Q: The target is a protein adenylyltransferase, and the site is a mostly helical surface beside a short strand. The binder is a 69-residue minibinder.

Target: MKSLEEIKNILNAHKEELRRRYKVKELGIFGSYVRSKQKEGSDIDILAEFENEMELGGFEYIGLMTDLEDYLRETLNIKPHLASKKHAMASDKWELIKNEVVYVFVETKNANKIEI

Starting design: MSAYLRELIERAERSENAEARALVREFPRQFGRDYAEAVEDGTFDSAASQELKDAFRGFTDRLARLVLQ

Predicted structure:
Amino acid sequence: MKSLEEIKNILNAHKEELRRRYKVKELGIFGSYVRSKQKEGSDIDILAEFENEMELGGFEYIGLMTDLEDYLRETLNIKPHLASKKHAMASDKWELIKNEVVYVFVETKNANKIEI
Amino acid sequence: MSAYLRELIERAERSENAEARALVREFPRQFGRDYAEAVEDGTFDSAASQELKDAFRGFTDRLARLVLQ
Repeated sequence: MKSLEEIKNILNAHKEELRRRYKVKELGIFGSYVRSKQKEGSDIDILAEFENEMELGGFEYIGLMTDLEDYLRETLNIKPHLASKKHAMASDKWELIKNEVVYVFVETKNANKIEI
Repeated sequence: MSAYLRELIERAERSENAEARALVREFPRQFGRDYAEAVEDGTFDSAASQELKDAFRGFTDRLARLVLQ
């Protein structure tokens, strides 16, 4: 059973693939893994934001989500439950998610993106 | 879209199986409408999202059964 820190390290090692092939702008982890309540076999709750997601039609968007879920399952060896940030922000659960989400990507020194 | 799904779609587009050809033509259109309706309802949540993901995966599985026999 992997810790939150191990999962973050794995995802950062795959950052270029996630950004380029899967169009991922940002990833966050929430739910049981952040609260340290995960058990063997627990799904991992992942919040995804895609590049240009407002321009994606439904087929492309859900396709990206399913492709990303498959990639994360293979990469982490944990079943992911992927939530879209666009839709999560519109849901009743957003306050909970917003307050616990741990964002994954660590920017090297290019500036810009000390998280706010 | 995965390379696997792209291959399935390409095979279906040139398939002699009319069901396969209709599926790849019609599913994306209907799916786009179902997605838009779910989003417009203002209640798009994890359950609605899961239903759409399941439908998308079902499309992939059905396509595979039609073209990889």

How do they meet?

A: The binder's second and third helices cover target Phe59 and Ile62, reaching His87 on one side and the acidic Glu69 and Asp70 on another. All structures and outcomes here come from computation rather than experiment.

Q: Round one is M1R. What happens at the binder's N-terminus?

A: Met1 grazes target Phe59 and Asp67. The variant ranks lower, so the start remains the working design. No reliable pose emerges to explain why.

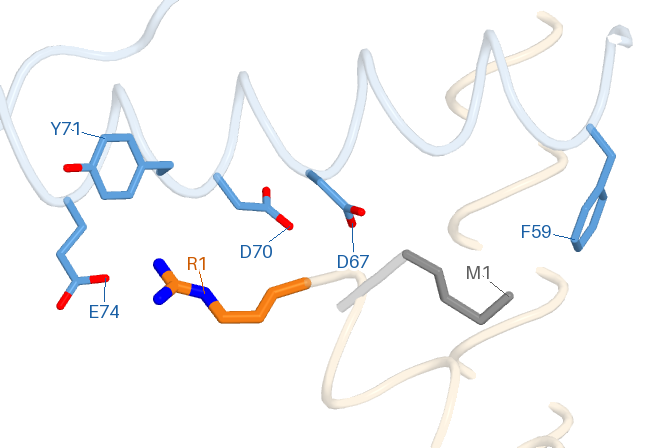
M1R overlaid on the earlier pose, with the old side chain gray, the new one orange, and target residues including Phe59 and Asp67 blue. The close-ups each come from a single predicted structure, whose polar contacts are dashed; the text goes by what most predictions agree on, which may be fewer bonds.

Q: What about F56V, in helix 3?

A: Phe56 lies against target Phe59, Ile62, Gly63 and Thr66. Predicted binding is greatly reduced, and the binder's placement becomes uncertain. Valine is probably too short to cover the space over the target's glycine.

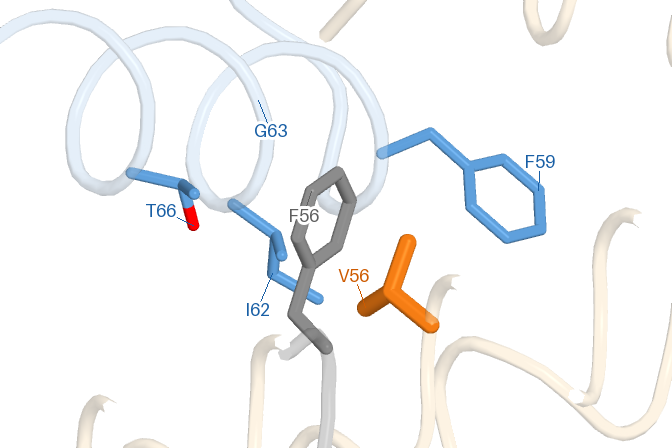
F56V with target Phe59, Ile62, Gly63 and Thr66.

Q: And S49L, earlier in that helix?

A: Ser49 only brushes target Met65. This substitution ranks far higher and enters the working design. Leucine rests against Met65, plausibly burying nonpolar surface that serine leaves open.

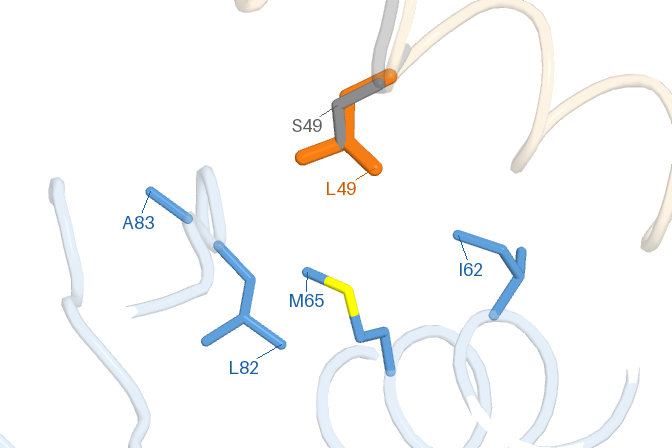
S49L with target Ile62, Met65, Leu82 and Ala83.

Q: How do Y35F and R57K fare together?

A: Tyr35, in helix 2, contacts target Gly58, Tyr61 and Ile62 and hydrogen-bonds to His87. Arg57, in helix 3, meets target Thr66 and forms salt bridges with Glu69 and Asp70. The pair ranks far lower. Phenylalanine loses His87 while keeping the rest, and lysine holds no lasting contact. Either loss could be responsible.

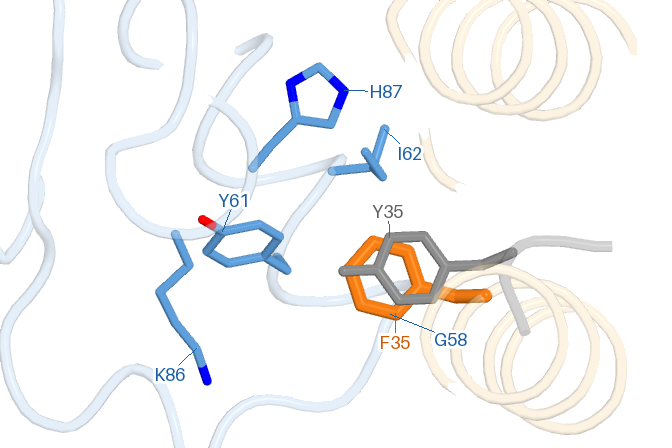
Y35F with target Gly58, Tyr61, Ile62, Lys86 and His87.

Q: What does L49W do?

A: Leu49 sits on target Met65, and replacing it sharply reduces predicted binding. Tryptophan turns to target Ile62 and His87. Binder Val39 gains contact with His87, but binder Tyr35 leaves target Tyr61, and the binder's Ser2 and Lys53 lose hydrogen bonds. The bulky ring seems to unsettle the wider interface.

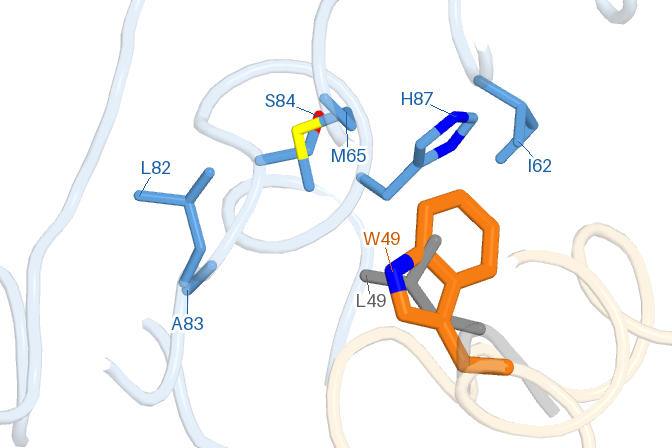
L49W with target residues including Ile62, Met65 and His87.

Q: And Q50L, next door?

A: Gln50 skims His81 on the target's strand. Leucine ranks lower and finds no stable partner. This edge may suit glutamine's flexible polar side chain, though so faint a contact explains little.

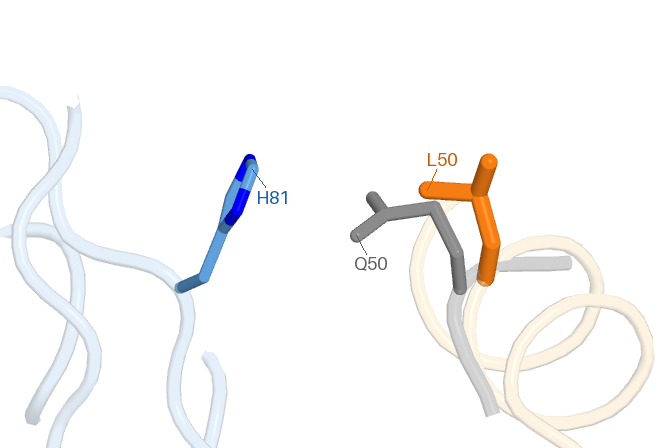
Q50L with target His81.

Q: Suppose P28F is combined with Q50Y?

A: Pro28, in helix 2, leans on target Phe59, while Gln50 skims target His81. Predicted binding is much reduced. With no dependable pose, the cost cannot be assigned to either new ring.

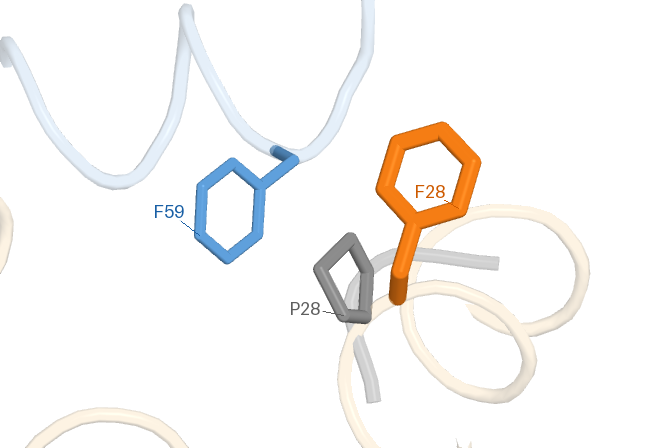
P28F overlaid on the earlier pose, with target Phe59.

Q: Back at the N-terminus, how does M1N compare?

A: Met1 makes only glancing contact with target Phe59 and Asp67. Asparagine ranks lower, just brushing target Arg21 and Asp67. Methionine thus outranks both polar replacements, for reasons these contacts leave unclear.

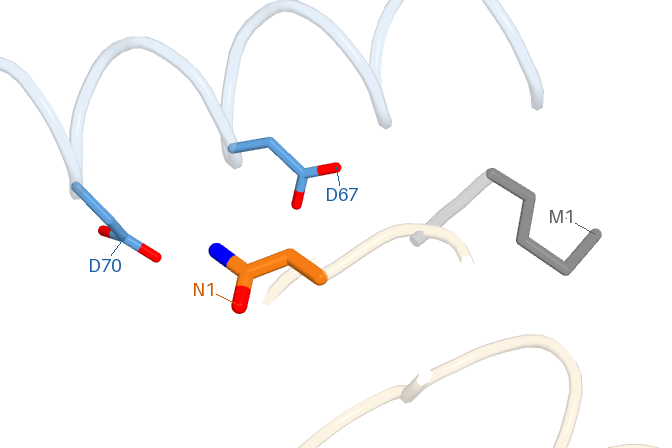
M1N with the old binder overlaid on the new pose, beside target Asp67 and Asp70.

Q: What comes of R57V?

A: Arg57 touches target Thr66 and pairs with Glu69 and Asp70. The variant ranks far lower. Valine keeps none of these contacts, presumably lacking both the reach and the positive charge.

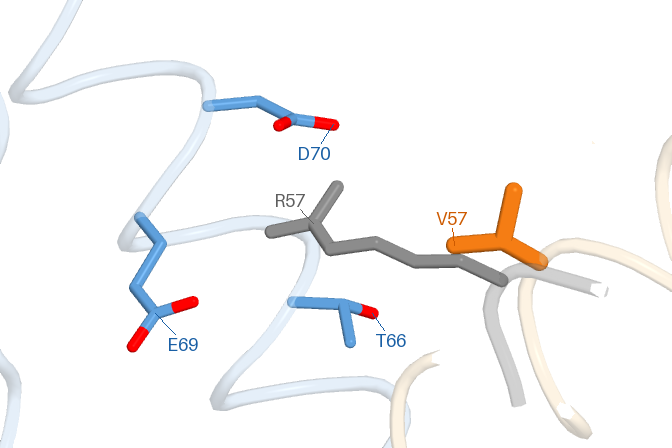
R57V with target Thr66, Glu69 and Asp70.

Q: And R57H?

A: It replaces the same arginine, at target Thr66 and the two acids. Predicted binding is reduced, though less than with valine. Histidine retains Thr66 but neither salt bridge, suggesting that packing and charge both contribute.

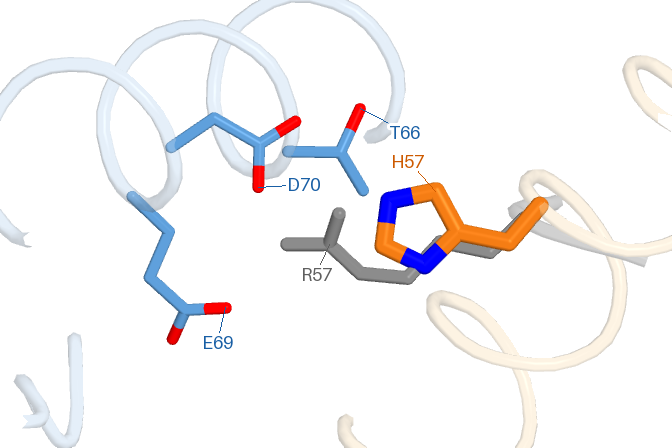
R57H with target Thr66, Glu69 and Asp70.

Q: How does F56E fare?

A: Phe56 covers target Phe59, Ile62 and Gly63 in the working design. Glutamate ranks far lower and gives no trustworthy pose. Burying a charge against this nonpolar patch is probably costly.

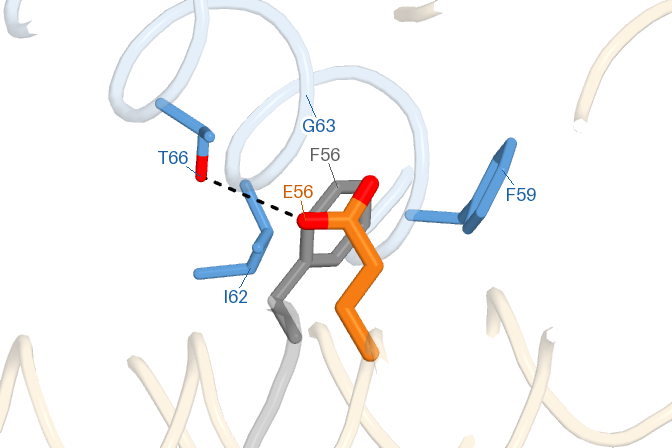
F56E with target Phe59, Ile62, Gly63 and Thr66.

Q: What about Q50H?

A: Gln50 lightly touches target His81. With histidine, predicted binding is reduced. The new ring has no consistent contact, although binder Lys53 gains one with target Met65. As with leucine, the cause is uncertain.

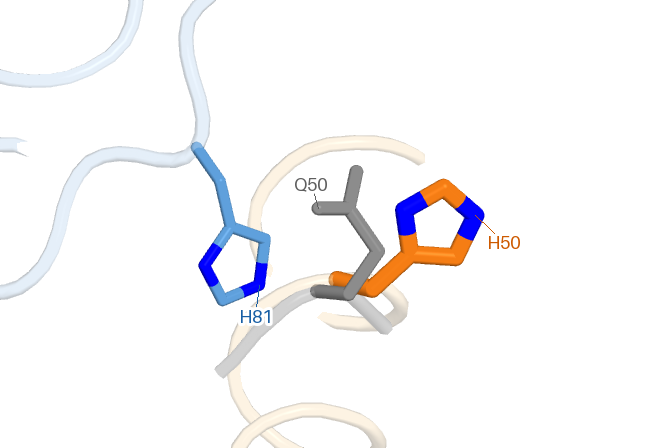
Q50H with target His81.

Q: In helix 2, what does F27M do?

A: Phe27 presses against target Phe59. Methionine ranks lower and does not hold that contact. Binder Phe31 also loses target Gly58 and Ile62, while contacts along helix 3 rearrange. The ring at position 27 may help seat its neighbours.

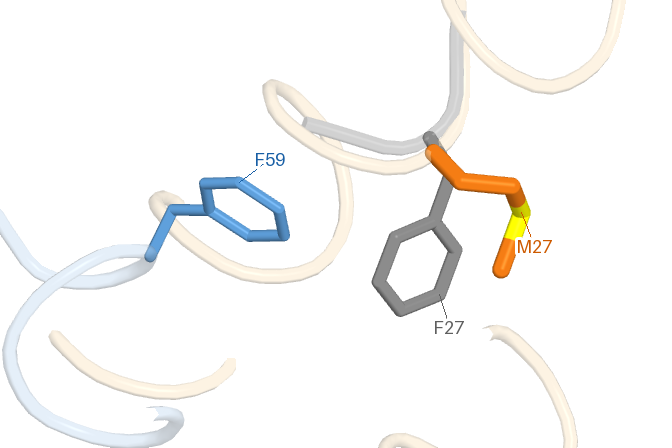
F27M with target Phe59.

Q: And F31L, one turn along?

A: Phe31 spans target Gly58, Phe59 and Ile62. Predicted binding is improved, so F31L joins S49L in the working design. Leucine keeps Phe59 and Ile62, and binder Phe56 regains target Thr66, although other contacts lapse, including binder Ser2's backbone hydrogen bond to target Asp67. A smaller nonpolar side chain may let the helices settle more comfortably.

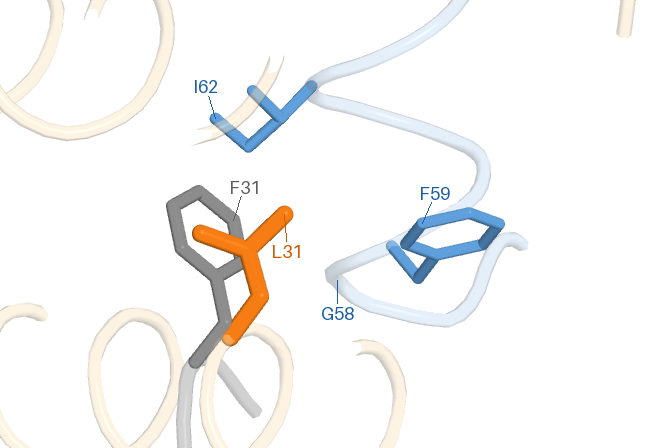
F31L with target Gly58, Phe59 and Ile62.

Q: What happens in the round pairing L52F with F56T?

A: Both helix 3 residues touch target Ile62, and Phe56 also covers target Phe59, Gly63 and Thr66. The pair ranks far lower, with no well-defined pose. Losing the ring at 56 might suffice, as with valine, so the effect of L52F is unknown.

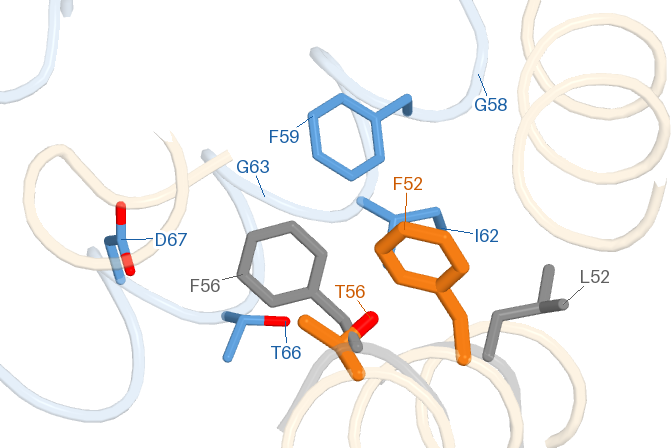
L52F and F56T overlaid on the earlier pose, with target residues including Phe59, Ile62 and Thr66.

Q: How about L49P?

A: Leu49 now only grazes target Ile62, Met65 and Leu82. Proline greatly reduces predicted binding. It makes no lasting contact, the binder shifts, and binder Tyr35 loses its hydrogen bond to target Lys86 and its packing against His87. Lacking a backbone amide hydrogen, proline may distort helix 3.

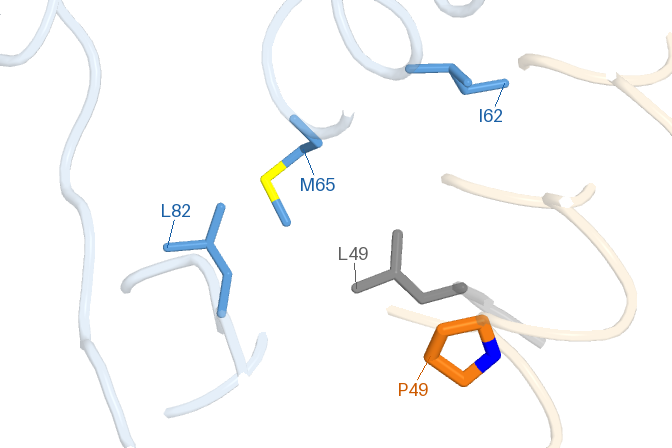
L49P with target Ile62, Met65 and Leu82.

Q: And S46D together with F56H?

A: Ser46, early in helix 3, has no regular partner, while Phe56 meets target Phe59, Ile62, Gly63 and Thr66. This pair ranks higher, and both substitutions enter the working design. Aspartate hydrogen-bonds to target His81, and histidine keeps all of phenylalanine's partners except Thr66. Its flat ring may preserve the packing while aspartate adds an anchor, but neither can be credited alone.

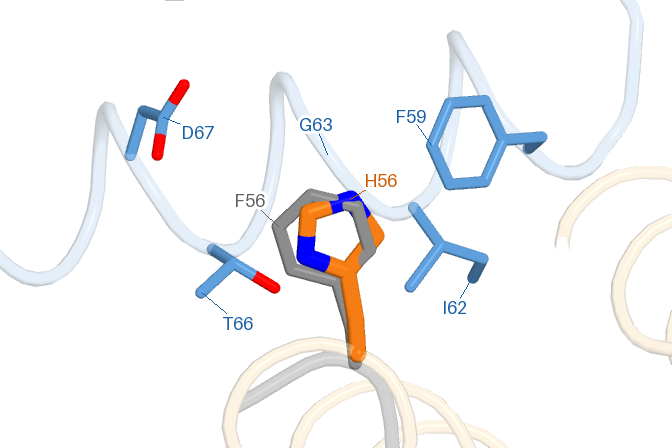
F56H with target Phe59, Ile62, Gly63, Thr66 and Asp67.

Q: What does L5M do in helix 1?

A: Leu5 just reaches target Phe59. Predicted binding is essentially unchanged, so leucine stays. Methionine makes fuller contact with that ring, apparently without net benefit.

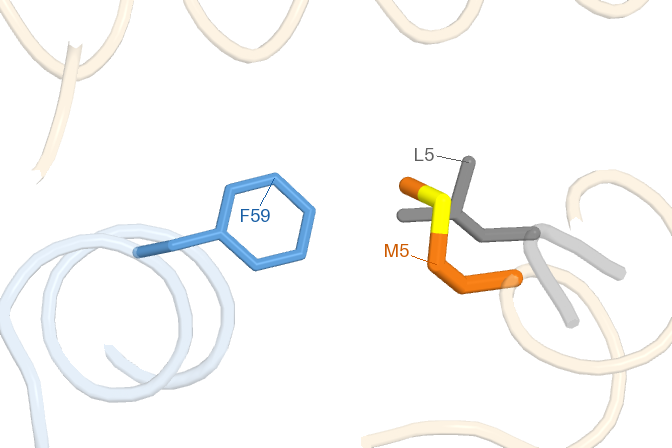
L5M with target Phe59.

Q: And F44N, in the loop before helix 3?

A: Phe44 rests on target His87. The variant ranks far lower. Asparagine still touches His87 and adds a hydrogen bond to it, but binder Val39 loses its contact there. Although contacts with target Ile62 and Asp67 appear elsewhere, nonpolar cover around His87 seems to matter more.

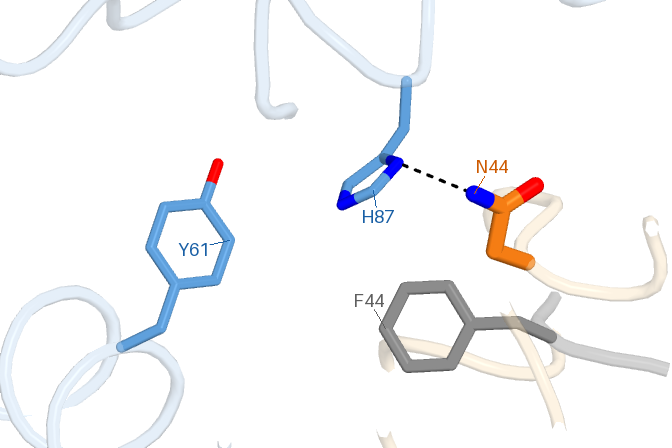
F44N with target Tyr61 and His87.

Q: Which design ranks highest overall?

A: The one carrying F31L, S46D, S49L and F56H. It ranks far higher than the start, and its interface is predicted with confidence.

Its sequence: MSAYLRELIERAERSENAEARALVREFPRQLGRDYAEAVEDGTFDDAALQELKDAHRGFTDRLARLVLQ

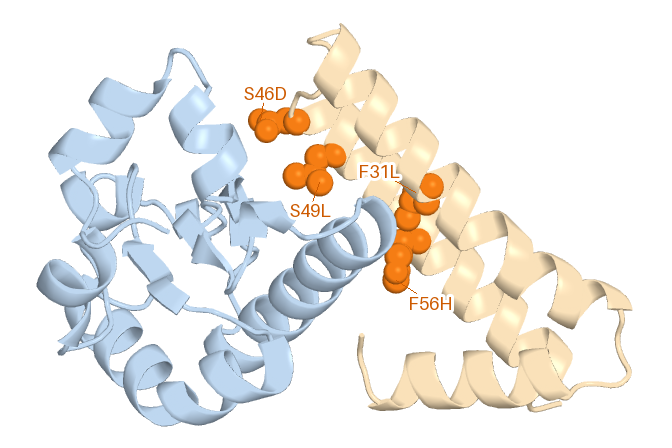
The final complex, with the target pale blue, the binder pale orange and the side chains that differ from the start as orange spheres.

Q: So what does this target want from a binder?

A: The predictions favor nonpolar cover over target Phe59 and Ile62, supplied by binder Phe27, Pro28, Leu31, Leu52 and the binder's own Phe59, with a flat ring at 56 above target Gly63. Nearby, leucine at 49 gives the largest predicted gain.

Around that core, they favor binder Tyr35, Val39 and Phe44 against target His87, and the long, positive side chains of binder Lys53 and Arg57 facing the target's Glu69 and Asp70 patch. Binder Asp46 reaches target His81, though its support comes only alongside binder His56.

They disfavor short or acidic side chains at binder position 56, tryptophan or proline at 49, removing the rings at 27 or 44, and replacing Arg57. Even the binder's lightly engaged Met1 and Gln50 outrank the replacements tried.